# Designing a helical minibinder against a DUF411 domain-containing protein

The target is a DUF411 domain-containing protein from Gammaproteobacteria bacterium. Its site mixes leucine, isoleucine and phenylalanine side chains with charged and polar ones. A binder must therefore cover greasy surface without taking water away from polar groups that then find no partner.

Target sequence: MKDRFILILIIGSLLSPTLTYAEFNISHKITVYKNPKCGCCKKWISYLKRKNYDVTTINSNNHSAYKKKFGVPARYASCHTAVIDGYVIEGHVTDRDIQRLLLLRPEGVTGITVPGMLVGTPGMEQGDRRQSYNVLSFDRQGNVKIFSRHKN

Starting binder, 69 residues: MSKEEMIEILKEMQETVVEIVREVDTEEMKEEFKEIFGKGNAKKKRNEVKEELVLIYASLQSAIEILKA

Folding the sequences together gives this model.
Amino acid sequence: MKDRFILILIIGSLLSPTLTYAEFNISHKITVYKNPKCGCCKKWISYLKRKNYDVTTINSNNHSAYKKKFGVPARYASCHTAVIDGYVIEGHVTDRDIQRLLLLRPEGVTGITVPGMLVGTPGMEQGDRRQSYNVLSFDRQGNVKIFSRHKN
Amino acid sequence: MSKEEMIEILKEMQETVVEIVREVDTEEMKEEFKEIFGKGNAKKKRNEVKEELVLIYASLQSAIEILKA
Repeated sequence: MKDRFILILIIGSLLSPTLTYAEFNISHKITVYKNPKCGCCKKWISYLKRKNYDVTTINSNNHSAYKKKFGVPARYASCHTAVIDGYVIEGHVTDRDIQRLLLLRPEGVTGITVPGMLVGTPGMEQGDRRQSYNVLSFDRQGNVKIFSRHKN
Repeated sequence: MSKEEMIEILKEMQETVVEIVREVDTEEMKEEFKEIFGKGNAKKKRNEVKEELVLIYASLQSAIEILKA
């Protein structure tokens, strides 16, 4: 395979040389901030793990401080806040919308949100029941735009 | 060809899609779109290309998930 990459590994991190050609991969490393006892948050994390995300969980009772720090507009908040590749992910967002955000890297966008707790979103499944909803993007000033539409 | 080889090829195609999206966003390519489509239409056209690339990326991901099932 890549014998020269093995030699480079001795000098640095075990991951650095053999993975350099993967720089065009979309990140799957995500940090999730949640209340320690949030059940629907745990289900969303399980969904991400099934989609091969590397999830770090930070439990905190100081929920609103993290949302304010990351610029989540209060009107559009949900039960958990996550950060991936510098973007904020608020609530029960699908893998597909996260990957679309990271692929597009839209100008001026701080993050995306699924406000509230909508039936049929990842971690909120109830059989075949699904609410229609929009995923909203938000900027540093709290302005929102429709990022994607989920019709059911 | 093995299932694992198929998955690796699909992932390489995804990497190529990301590369093209980044290339569309370079200053050189932004200027080229302005020359071709006009200053007021160039961003719309770049976004149209990128949205098609999003669909390709998602389709590749779906195929990978089926093969892994």

All structures and binding effects here are computed, not measured.

At the start, binder helix 1 lies against target Phe24, Asn25, Ile26 and Leu103, while helix 3 runs past target Arg96, Arg100, Leu103 and Leu104. Each step makes one or more replacements in the best design so far, called the reference, and is compared with it.

## 1. D25N

The predicted verdict on D25N is an impaired binder. Binder Asp25, in helix 1, has no steady target contact, yet swapping its carboxylate for a neutral amide leaves the complex without a reliable pose. The contacts do not explain this, and Asp25 stays.

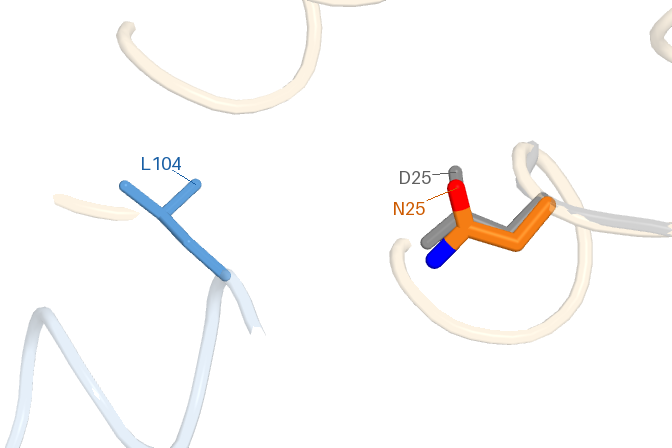
D25N near target Leu104, with the variant laid onto the earlier pose, the old side chain in gray, the new in orange and target residues in blue. Here and below, any dashes link polar atoms that lie close in one sampled model; some don't hold up in repeat predictions, and the text doesn't count them.

## 2. K43E

Once K43E is introduced, the predicted interaction persists essentially unaltered. Neither lysine nor glutamate at this helix 3 position holds a steady contact with the target, which probably explains why reversing the charge matters so little here. The reference keeps Lys43.

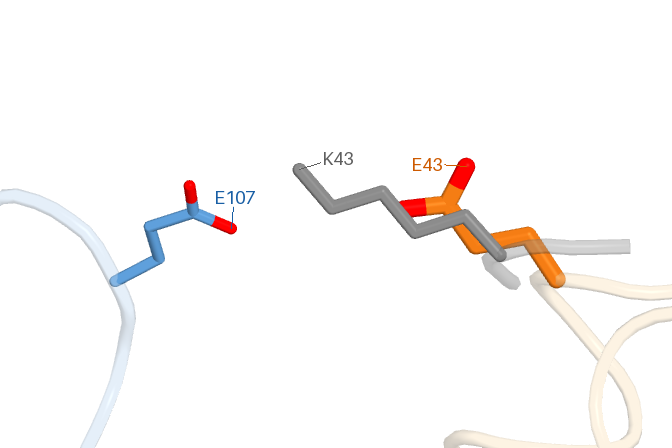
K43E with target Glu107.

## 3. A58L

The A58L variant shows improved binding in the model. Binder Ala58, in helix 3, only grazes target Arg96, whereas leucine packs against it and the position gains a backbone hydrogen bond to it. Arginine has a hydrocarbon stem beneath its charged tip, and the longer leucine plausibly makes use of that surface. A58L is carried forward.

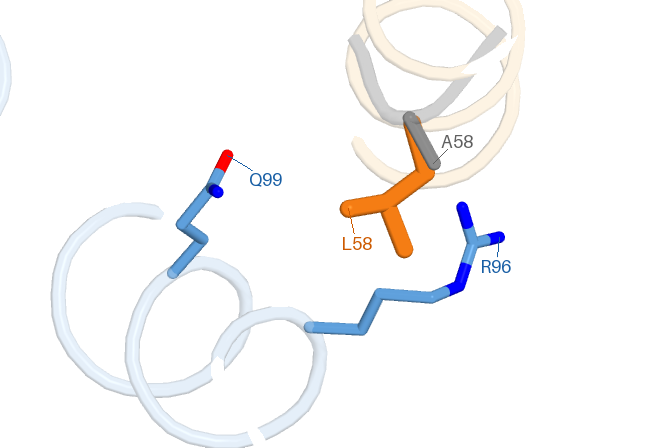
A58L with target Arg96 and Gln99.

## 4. Q61Y

For Q61Y, we'd expect binding to be much stronger than the reference's. Binder Gln61, one turn further along helix 3, merely brushes target Gln99. Tyrosine packs against target Asp95, Arg96 and Gln99 and hydrogen-bonds to Asp95. A broad ring with a polar tip seems well matched to these polar side chains.

The pose also shifts. Binder Ile20 meets target Ile10 and Leu14, and binder Glu23 meets target Ser13. Binder Glu51 loses its salt bridge to target Arg100, while binder Glu65 escapes the like charge of target Asp95. The gain may therefore not be wholly local. Tyr61 joins the reference.

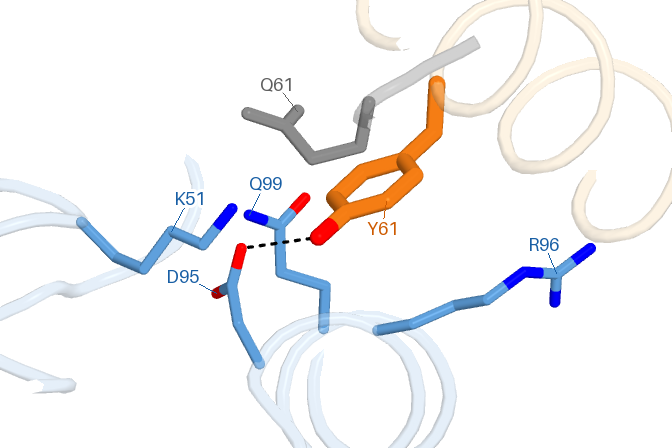
Q61Y with target Lys51, Asp95, Arg96 and Gln99.

## 5. S62D

With S62D, the interface is predicted to bind better. In the reference, Ser62 of helix 3 makes only glancing contact with target Arg96, but aspartate forms a salt bridge with it. This charge pairing apparently outweighs the packing lost elsewhere, between binder Ile20, Arg22 and Phe33 and target Ile10, Phe24 and Ile6, respectively. Asp62 is kept.

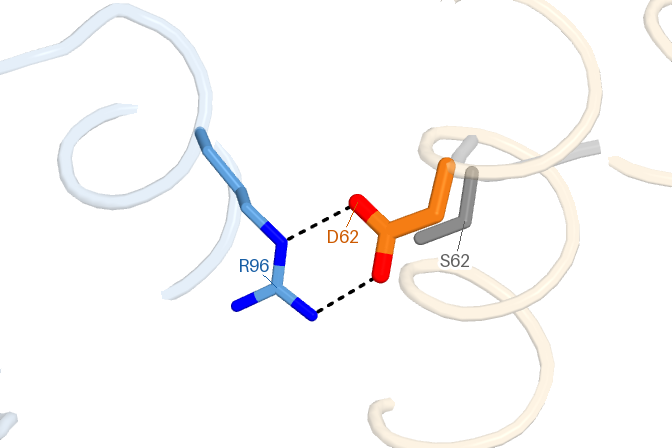
S62D with target Arg96.

## 6. E15L/L58W

E15L/L58W appears severely detrimental to predicted binding. In the reference, Glu15 of helix 1 rests on target Tyr21, and Leu58 lies against target Arg96 and Arg100. The variant finds no dependable pose. Tryptophan may be too bulky beside the arginines, or leucine may suit position 15 poorly, but the paired change cannot tell us which. Both are discarded.

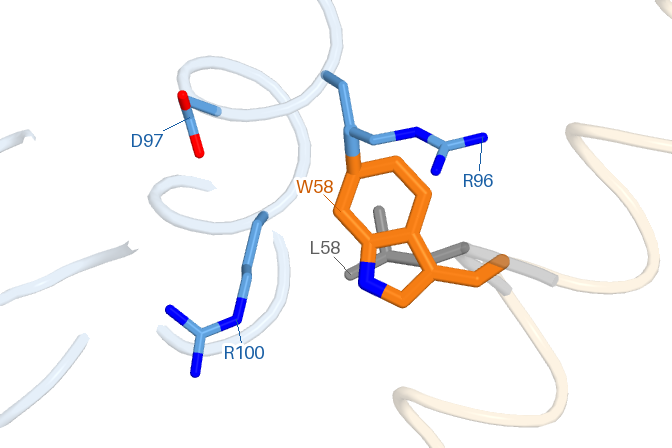
L58W with target Arg96, Asp97 and Arg100.

## 7. E35Q

The computed verdict on E35Q is an equivalent binder. Position 35 sits in binder helix 2 and has no lasting target contact as either glutamate or glutamine, so removing the charge presumably leaves the interface undisturbed. The reference is unchanged.

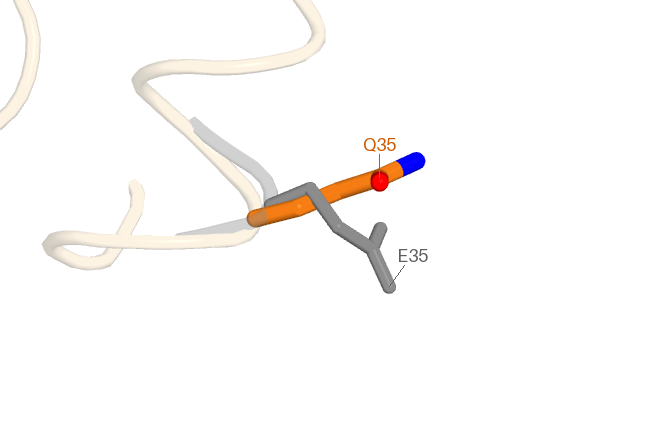
E35Q, with the old binder laid onto the new pose and no target residue close enough to draw.

## 8. Y61M

Once Y61M is introduced, the predicted interaction weakens sharply. Methionine packs against target Gln99 but gives up tyrosine's hydrogen bond to target Asp95 and its packing on Asp95 and Arg96. Binder Tyr57 also loses its hydrogen bond to Gln99. Binder Glu51 gains contacts with target Arg100 and Leu104, evidently without compensating.

Together with step 4, this suggests that a flexible chain, polar or greasy, is a poor substitute for the ring and hydroxyl. Tyr61 stays.

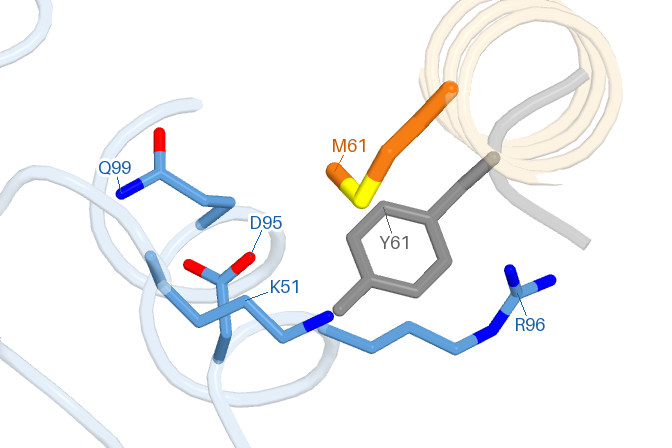
Y61M with target Lys51, Asp95, Arg96 and Gln99.

## 9. E23M/K43R

The E23M/K43R variant shows essentially unchanged binding in the model. Binder position 23, in helix 1, has no steady target contact before or after. Binder Lys43 by now forms a salt bridge with target Glu107, and arginine preserves it, as one positive side chain often can for another. The pose shifts and binder Arg22 gains a hydrogen bond to the backbone of target Leu102, without evident benefit. Neither replacement is kept.

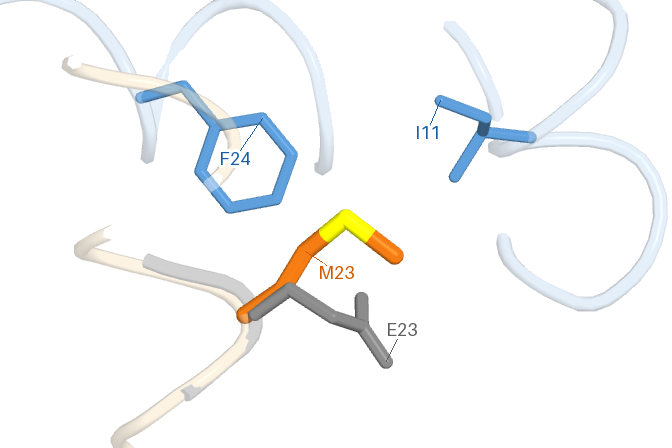
E23M with target Ile11 and Phe24, the old binder laid onto the new pose.

## 10. F37L

For F37L, we'd expect binding on par with the reference's. Neither the aromatic ring nor the smaller leucine at this helix 2 position engages the target steadily, so there is seemingly little to gain or lose at the interface. Phe37 remains.

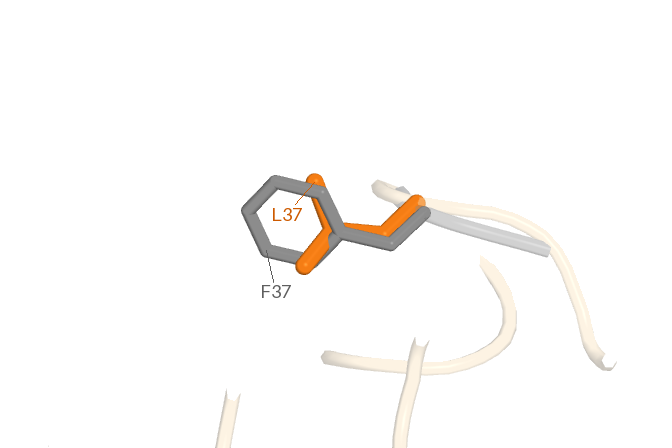
F37L, with the old binder laid onto the new pose and no target residue within drawing range.

## 11. E19M/E23T

With E19M/E23T, the interface is computed to bind better. Both positions lie in binder helix 1. Met19 packs against target Phe24, as Glu19 does, and Thr23 lightly touches that residue, where Glu23 has no steady contact. Binder Arg22 also regains hydrogen bonds to the backbone of target Leu102 and Leu103.

Methionine is a more natural neighbor for an aromatic ring than a carboxylate is, and removing negative charge may make this patch easier to bury. Neither replacement is tested alone, so the credit belongs to the pair, and both are carried forward.

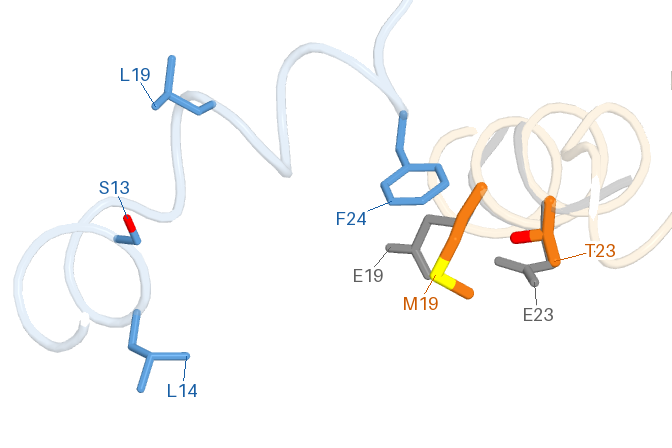
E19M/E23T with target Ser13, Leu14, Leu19 and Phe24.

## 12. E15S/V54A

E15S/V54A appears beneficial to predicted binding. Binder Glu15 now only skims target Tyr21, whereas serine packs against it and hydrogen-bonds to target Asn25. In helix 3, Val54 touches target Leu103 and Leu104, and alanine retains only Leu104.

Elsewhere, binder Lys50 gains packing on target Leu104 and binder Arg22 on target Arg105, while the salt bridge from binder Glu51 to target Arg100 returns. Smaller side chains may let the helices settle more snugly, though the contribution of each is unresolved. Both enter the reference.

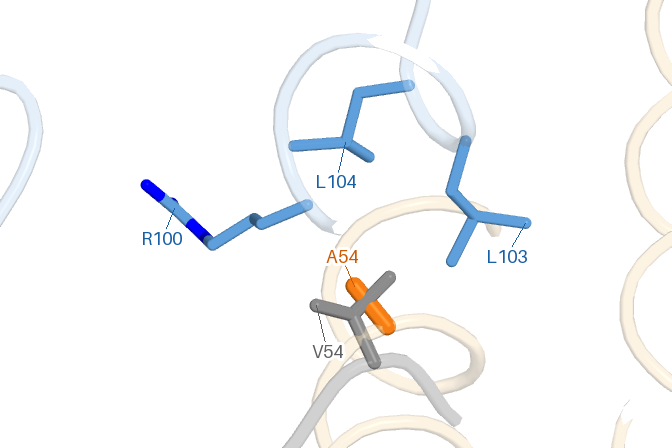
V54A with target Arg100, Leu103 and Leu104.

## 13. Y57L

The predicted verdict on Y57L is a badly impaired binder. Binder Tyr57, in helix 3, packs against target Ile26, Gln99 and Leu103 and hydrogen-bonds to Gln99. Leucine keeps only the Leu103 contact, and the pose shifts. Greasiness alone seems insufficient, since leucine lacks both tyrosine's reach and its hydroxyl. Tyr57 is retained.

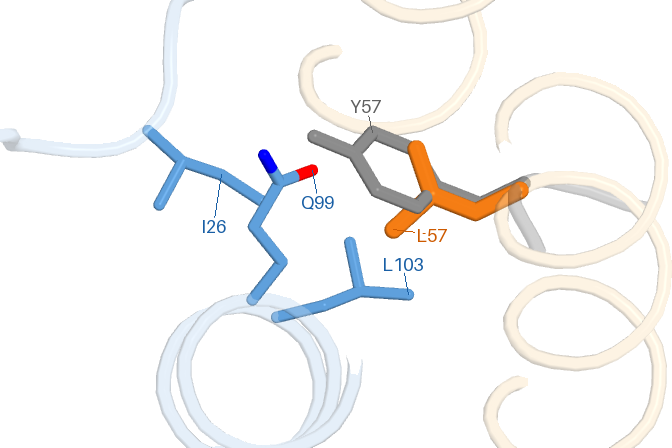
Y57L with target Ile26, Gln99 and Leu103, the old binder laid onto the new pose.

## 14. Y57R

Once Y57R is introduced, the modelled interaction weakens greatly. Arginine reaches target Ile26 and Leu103 but loses tyrosine's packing and hydrogen bond with target Gln99, and binder Tyr61 parts from Gln99 too. Length evidently does not stand in for the ring, and a charge beside these hydrophobic residues may carry its own cost. The replacement is dropped.

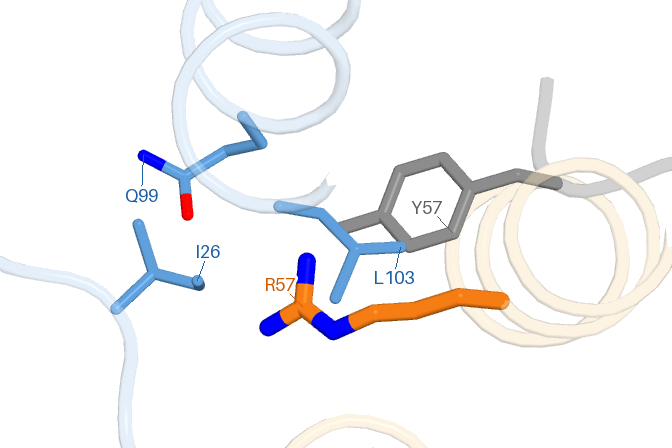
Y57R with target Ile26, Gln99 and Leu103.

## 15. K50G/Y57W

The K50G/Y57W variant shows greatly reduced binding in the model. Binder Lys50, in helix 3, packs against target Leu104 and hydrogen-bonds to its backbone, while glycine hardly reaches it. Trp57 preserves packing with target Ile26, Gln99 and Leu103 but not the hydrogen bond to Gln99, and binder Tyr61 again loses contact with Gln99.

Glycine also tends to destabilize helices, so either replacement, or both, could be responsible. Neither is kept.

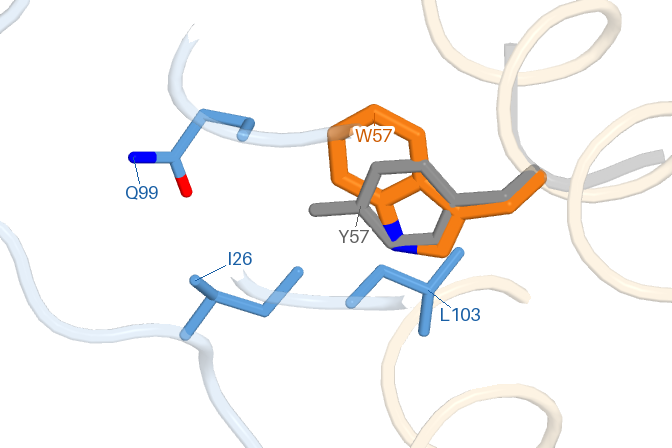
Y57W with target Ile26, Gln99 and Leu103.

## 16. R46K

For R46K, we'd expect binding much like the reference's. Binder Arg46, in helix 3, has no steady target contact, and lysine only brushes target Glu107. The swap conserves charge at what looks like the rim of the interface. Arg46 stays.

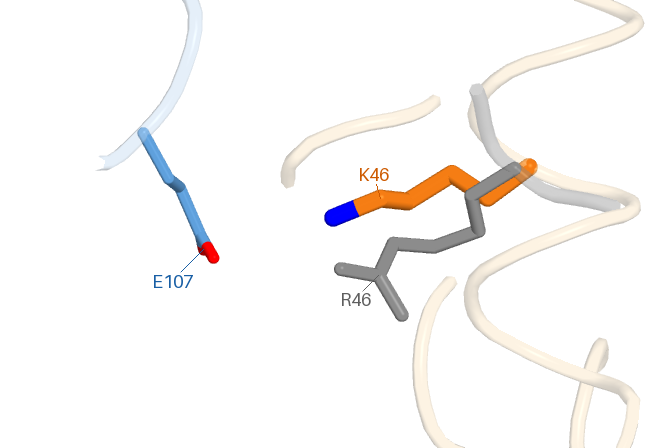
R46K with target Glu107.

## 17. L53I/Y57R

With L53I/Y57R, the interface is predicted to bind far worse. In helix 3, isoleucine loses the faint contact of Leu53 with target Leu103. Arg57 packs only against Leu103, giving up tyrosine's contacts with target Ile26 and Gln99. Y57R alone is already very damaging in step 14, so it probably accounts for this result, and L53I offers no visible rescue. The reference stands.

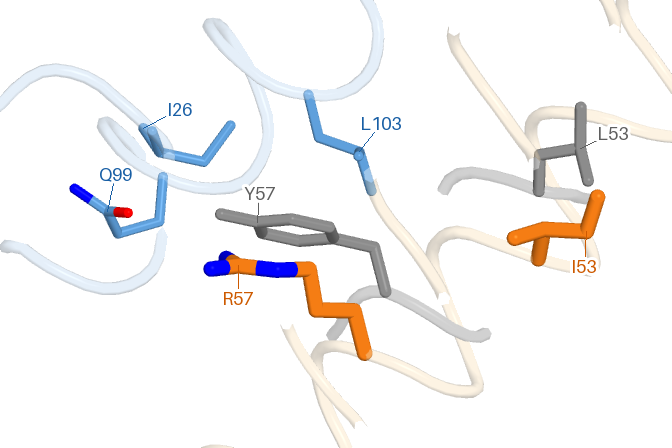
L53I/Y57R with target Ile26, Gln99 and Leu103.

## What the target wants from a binder

The best design is the one from step 12, carrying E15S/E19M/E23T/V54A/A58L/Q61Y/S62D. It is predicted to bind far better than the starting binder, with a confidently modelled interface.

Final binder: MSKEEMIEILKEMQSTVVMIVRTVDTEEMKEEFKEIFGKGNAKKKRNEVKEELALIYLSLYDAIEILKA

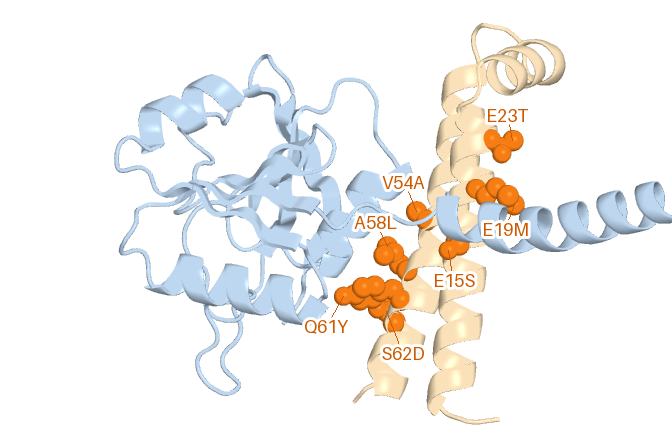
The whole final complex, with the target in pale blue, the binder in pale orange and side chains that differ from the start as orange spheres.

The predictions favor tyrosines at binder positions 57 and 61, each combining packing with a hydrogen bond. Tyr57 spans target Ile26, Gln99 and Leu103, while Tyr61 covers target Asp95, Arg96 and Gln99. Beside them, target Arg96 is well served by a medium-sized hydrophobe at binder position 58 and a negative charge at 62.

On helix 1, the favored design covers target Phe24, Ile26 and Leu103 with the hydrophobic Val18, Met19 and Val21, and uses Arg22 to hydrogen-bond to the target backbone. Met19 is supported only together with Thr23, and the small Ser15 only together with Ala54. Binder Lys50 grips target Leu104, and binder Lys43, Glu51 and Glu65 pair with target Glu107, Arg100 and Lys51, although these contacts are not shown to be individually necessary.

The predictions are indifferent to the replacements tried at binder positions 35, 37, 43 and 46. They argue against asparagine at 25, against the pairs E15L/L58W and K50G/Y57W, and against trading Tyr57 for leucine or arginine, or Tyr61 for methionine.